User: The target is an EscE/YscE/SsaE family type III secretion needle protein co-chaperone from Cupriavidus: MEPTSSNTPPPALYGTEIECRLAEDSDGALRKQLRAELARARRSIDAQLRAPQTPEAFVRLTAMRELCLAGTRTVDKVWRRLAAQRA

The starting design is an 83-residue minibinder: MSEEEKEKEKLEQIRIFFAIFRLFDKGGEKLFEKLIKAAEEGKEEEVKKLVEEAAKRIKEKGGEDAEEVAEKAVEAAEELLKQ

Co-folded model of the target and the binder:
Amino acid sequence: MEPTSSNTPPPALYGTEIECRLAEDSDGALRKQLRAELARARRSIDAQLRAPQTPEAFVRLTAMRELCLAGTRTVDKVWRRLAAQRA
Amino acid sequence: MSEEEKEKEKLEQIRIFFAIFRLFDKGGEKLFEKLIKAAEEGKEEEVKKLVEEAAKRIKEKGGEDAEEVAEKAVEAAEELLKQ
Repeated sequence: MEPTSSNTPPPALYGTEIECRLAEDSDGALRKQLRAELARARRSIDAQLRAPQTPEAFVRLTAMRELCLAGTRTVDKVWRRLAAQRA
Repeated sequence: MSEEEKEKEKLEQIRIFFAIFRLFDKGGEKLFEKLIKAAEEGKEEEVKKLVEEAAKRIKEKGGEDAEEVAEKAVEAAEELLKQ
């Protein structure tokens, strides 16, 4: 692994993979694809929630649903930031 | 609900969880393959280790923009492991 003694390697040294992928996404096709994948996952979770669930399963499914929403917000936030840097 | 239906739902939840993880960690595809294989083989201890590793990788690689999703990933992982 690279030493980090003189340069503090923030997340930018590792570069989030989502940032690297979205940096090349000038027309928004990747953003749209990622959002569609997250929406499909959320719909699958919502379908499971329509059936009766134990309290434990309900908490688990809710946490996963919140993860999908957070992922969508993150994709949009990163894409918008990178697009603004290009403008 | 039958045990077969519960097993299918749990596997689907693991697949969803990891589909989200791979969005944030390109190297996570290998981890995803291991996780699905372990889940299909019923190796609960290995599944637990792989889910914990996946959540840790998001937190380490996510940067400021991914802080919220990393926190939610840890929470979801903890709920998946409560079986």

How does it sit?

Reply: Every structure and binding outcome discussed here is computed rather than measured. The binder lays helices 1 and 4 against a largely helical surface. On helix 1, I16, F17, I20, L23 and F24 cover a nonpolar stretch including target L38, M64, L67 and G71, while Q13 hydrogen-bonds to target Q48 and R60. Helix 4 runs alongside target residues from V59 to T74. This design is our reference until another outranks it.

User: Binder V69, on helix 4, touches target A70, G71 and T74. What does V69K do?

Reply: The design ranks far lower, with no reliable pose. Lysine probably brings a charge into a spot too enclosed to accommodate it.

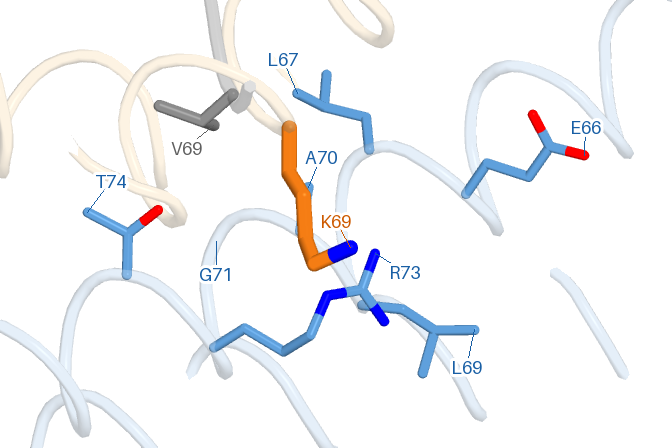
V69K overlaid on the reference pose near target A70, G71 and T74, with the old side chain gray, the new orange and target residues blue. Throughout, dashed lines are the polar contacts of just the one model drawn; the text goes by what most predictions agree on, which may be fewer bonds.

User: Binder D65 forms a salt bridge with target R81, and binder A76 meets target A63 and M64. How about D65W/A76M?

Reply: It is a far poorer predicted binder and cannot be placed with confidence. Either larger side chain might crowd the interface.

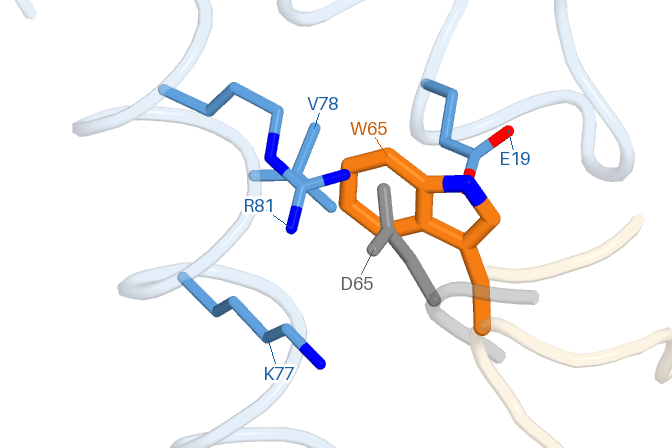
D65W beside target E19, K77, V78 and R81.

User: Binder F24, on helix 1, rests against target I18 and G71. And F24N?

Reply: That ranks far lower, and no dependable complex emerges. Small, polar asparagine probably cannot cover the surface that a ring covers over glycine.

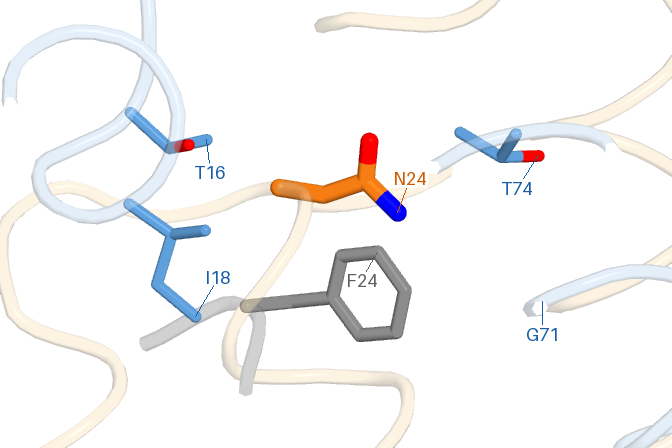
F24N near target I18, G71 and T74.

User: Binder D65 also lies near the like-charged target E19, while binder V69 sits by target G71. What about D65I/V69F?

Reply: This is a better predicted binder and becomes the reference. I65 contacts target E19, V78 and R81, and F69 meets target Y14, L67 and G71. Binder I58 and A66 also reach target Y14. Reduced repulsion and aromatic packing could both help, but their shares cannot be separated.

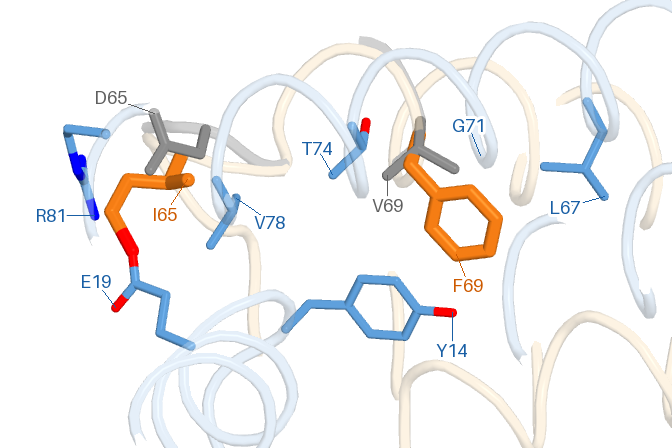
D65I/V69F among target Y14, E19, L67, G71, V78 and R81.

User: Binder Q13 hydrogen-bonds to target Q48 and R60, and binder loop residue K26 has a backbone hydrogen bond with target E17. What follows from Q13E/K26P?

Reply: The pair ranks far lower. E13 forms a salt bridge with target R60 and P26 still touches target E17, but the original hydrogen bonds disappear. The charge pair may be poor compensation for them.

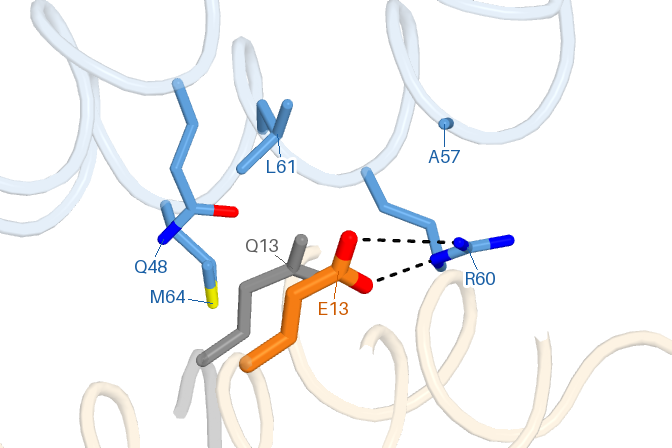
Q13E beside target Q48, R60, L61 and M64.

User: Binder I58, on helix 3, touches target Y14. How does I58W fare?

Reply: It ranks lower. Tryptophan keeps no consistent contact with the target, perhaps because it cannot fit where isoleucine does.

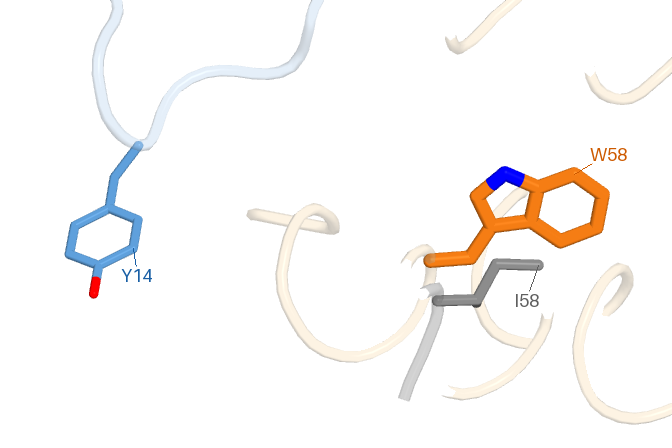
I58W with target Y14.

User: Binder L23 lies against target L34, E37 and L38, and binder K26 against target E17. What about L23E/K26E?

Reply: The result is a far poorer predicted binder whose placement is uncertain. Both glutamates would face acidic target residues, and a hydrophobic contact is given up, so repulsion and lost packing are plausible causes.

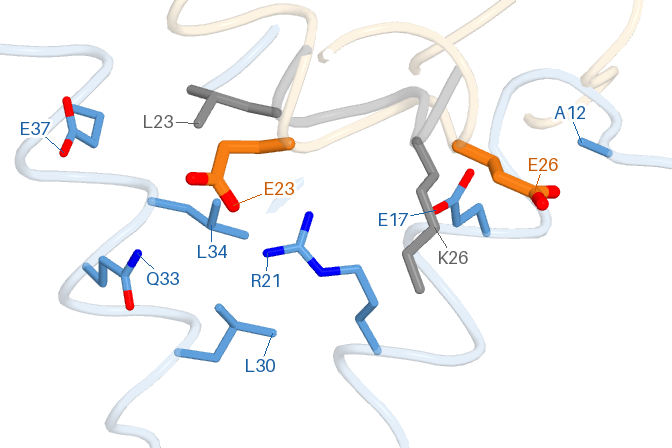
L23E/K26E overlaid on the reference pose near target E17, R21, L34 and E37.

User: Besides its hydrogen bonds, binder Q13 touches target L61 and M64. What does Q13F do?

Reply: It ranks about the same, so the reference stays. The binder shifts, F13 meets target M64 and L67, and binder E9 forms a salt bridge with target R60. These contacts may offset the lost hydrogen bonds.

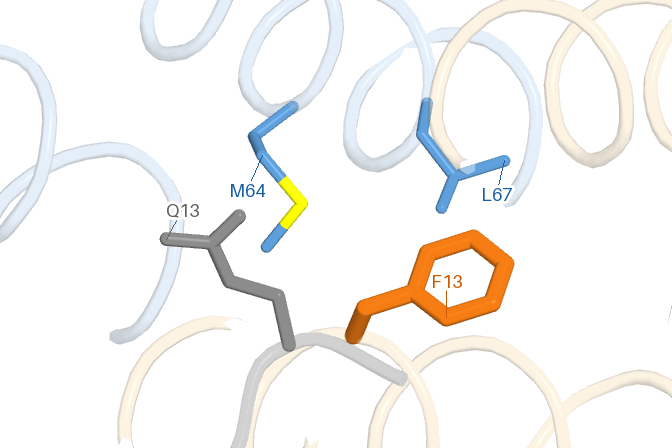
Q13F near target M64 and L67, with the old binder overlaid on the new pose.

User: Binder F21 and K61 both touch target Y14, and K61 also touches target L13. And F21M/K61T?

Reply: The ranking is essentially unchanged, and neither substitution is kept. M21 only grazes target L67, and T61 target G15. Binder I58 and A66 also leave target Y14, suggesting that those contacts are dispensable.

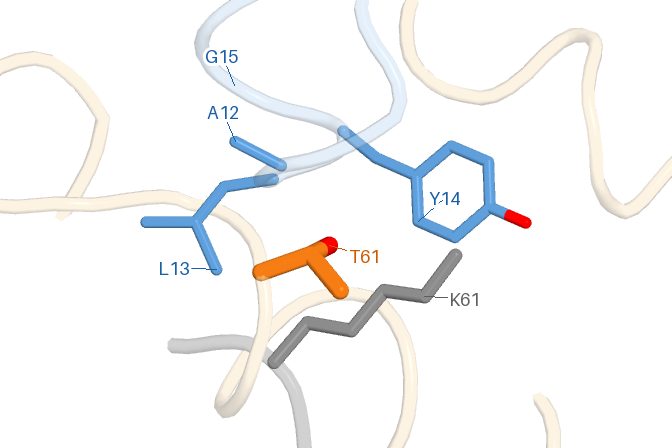
K61T beside target L13, Y14 and G15.

User: Binder F69 contacts target Y14, L67 and G71. How does F69A compare?

Reply: It ranks far lower. A69 reaches only target A70, and binder F24 loses target L38. The ring probably fills space and supports neighboring contacts in a way a methyl group cannot.

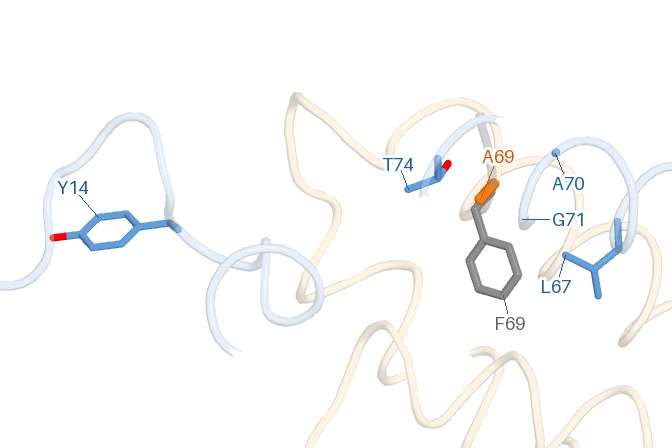
F69A near target Y14, L67, A70 and G71.

User: Binder M1 brushes target P52. What about M1F/F69L, replacing that same ring over target G71?

Reply: This is a far poorer predicted binder. F1 finds no lasting contact, and L69, like alanine, touches only target A70. That suggests hydrophobicity alone cannot replace the ring, although M1F may contribute.

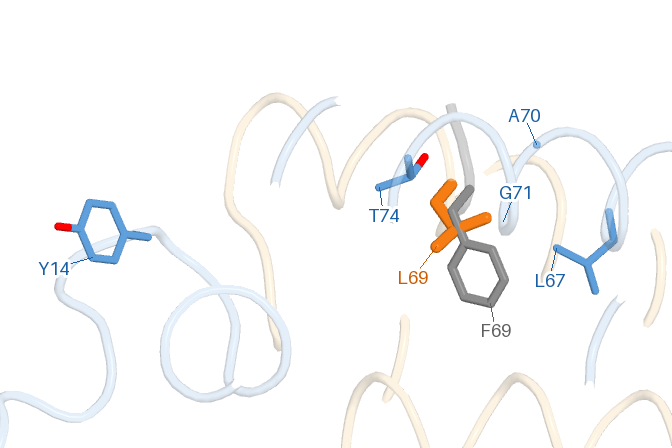
F69L near target Y14, L67, A70 and G71.

User: Binder F17, on helix 1, leans on target L67. What happens with F17V?

Reply: The design ranks higher and becomes the reference, retaining D65I/V69F. V17 contacts target M64, while binder I58 and A66 lose target Y14. A smaller side chain may let the helices settle more comfortably, though the contacts do not clearly explain the gain.

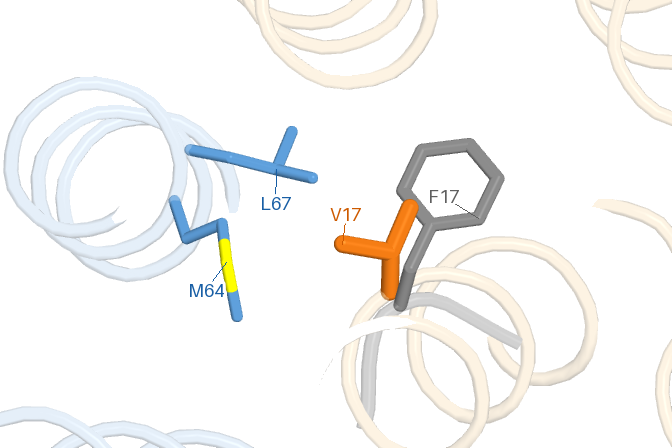
F17V beside target M64 and L67.

User: Binder I16 touches target I45 and M64, while binder G62, on helix 3, has no regular partner. How about I16F/G62L?

Reply: It ranks far lower. F16 adds target A41 and C68, and L62 reaches target E19 and V78, but binder Q13 loses its hydrogen bond to target Q48 and its contact with target L61. Added bulk may push Q13 out of position.

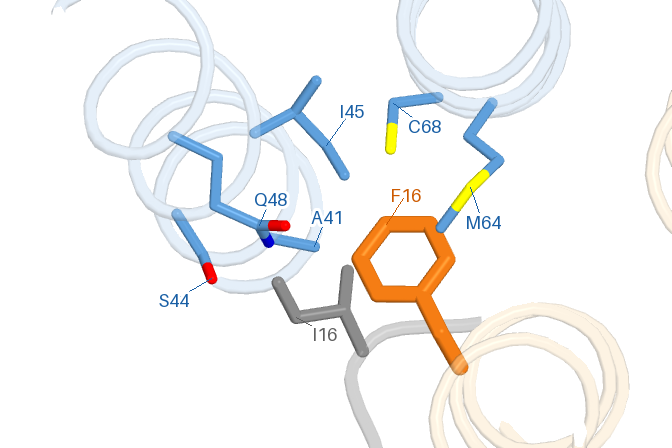
I16F among target A41, I45, Q48, M64 and C68.

User: Binder I65 now only skims target T16 and T74, and binder L80 touches target R60. And I65D/L80I?

Reply: That gives a far poorer predicted binder. D65 regains the salt bridge with target R81 but again approaches target E19, and I80 adds target M64. Repulsion could be responsible, as could the branched isoleucine fitting helix 4 less well.

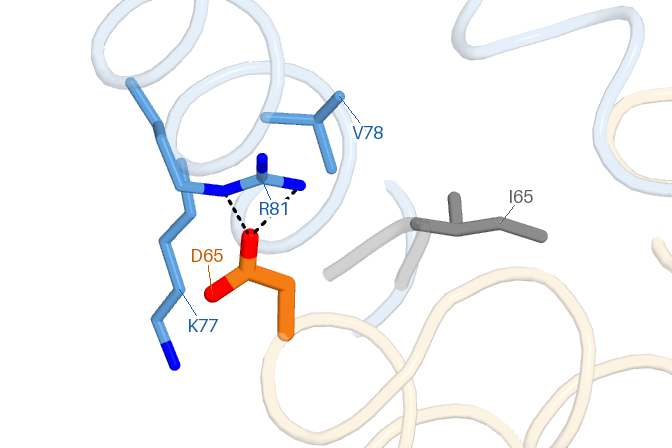
I65D near target K77, V78 and R81, with the old binder overlaid on the new pose.

User: Binder E9 lightly touches target Q48 and Q53, and binder E75 has no stable contact. What does E9L/E75K do?

Reply: It ranks about level with the reference, which stays. L9 rests against target Q48, and K75 just reaches target A63. Both positions seem peripheral.

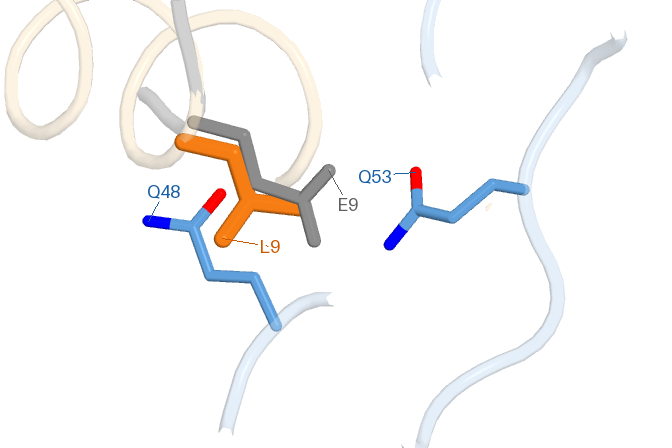
E9L beside target Q48 and Q53.

User: Binder I16 meets target I45 and M64, and binder L23 meets target L34, E37 and L38. What about I16F/L23I?

Reply: This design ranks far lower. I23 keeps only target L38, F16 again adds target A41 and C68, and binder Q13 again loses target Q48 and L61. The repeated pattern points to crowding by F16, although neither design isolates it.

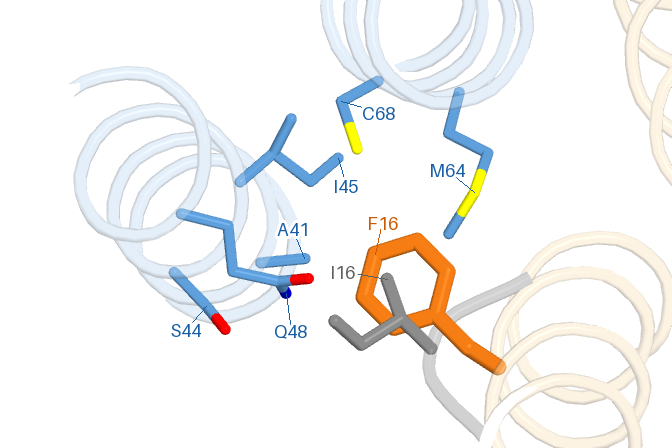
I16F near target A41, I45, Q48, M64 and C68.

User: Binder K26 touches target E17. How does K26P fare alone?

Reply: Its rank is about the same, and it is not carried forward. P26 retains the contact, and binder I65 gains target V78 and R81. This tolerance suggests that Q13E drives the drop with Q13E/K26P, though the reference differs.

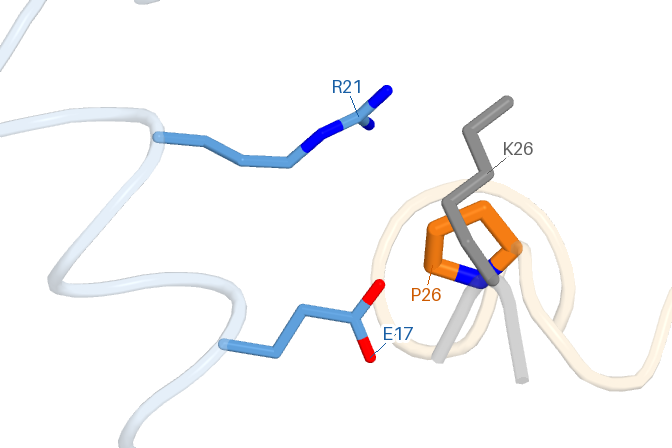
K26P beside target E17 and R21.

User: Which design is best overall?

Reply: F17V/D65I/V69F is a far better predicted binder than the start, with a confidently modelled interface: MSEEEKEKEKLEQIRIVFAIFRLFDKGGEKLFEKLIKAAEEGKEEEVKKLVEEAAKRIKEKGGEIAEEFAEKAVEAAEELLKQ

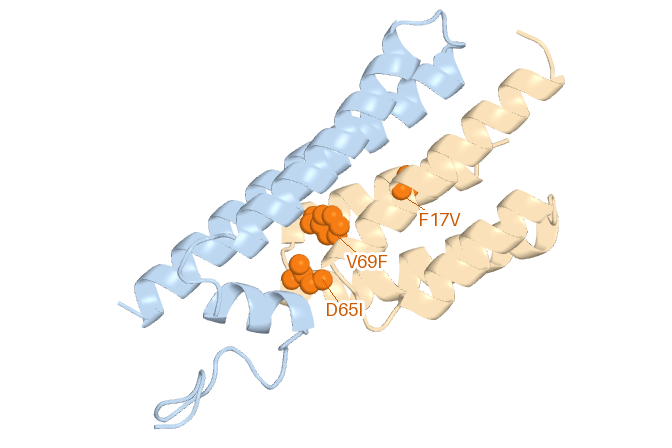
The final complex, with the target pale blue, the binder pale orange and the F17V/D65I/V69F side chains as orange spheres.

User: What does this target want from a binder?

Reply: The predictions favor a nonpolar face with carefully sized side chains. On helix 1, aliphatic I16, V17, I20 and L23 cover target L34, L38, A41, I45, M64 and L67, with valine preferred over phenylalanine at binder position 17. Aromatic rings at binder positions 24 and 69 suit the surface around target G71.

Around that core, binder Q13 hydrogen-bonds to target Q48 and R60, although phenylalanine there is tolerated in a shifted pose. Binder E68 pairs with target R73, and binder E79 and L80 lie against target R60. Isoleucine appears preferable to aspartate at binder position 65, on evidence from paired substitutions only. Binder positions 9, 21, 26, 61 and 75 accept the changes tried.

The predictions disfavor asparagine at binder position 24, lysine or alanine at 69, and tryptophan at 58. Less directly, they argue against leucine at 69, phenylalanine at 16, glutamate at 13, and acidic side chains facing target E17, E19 or E37.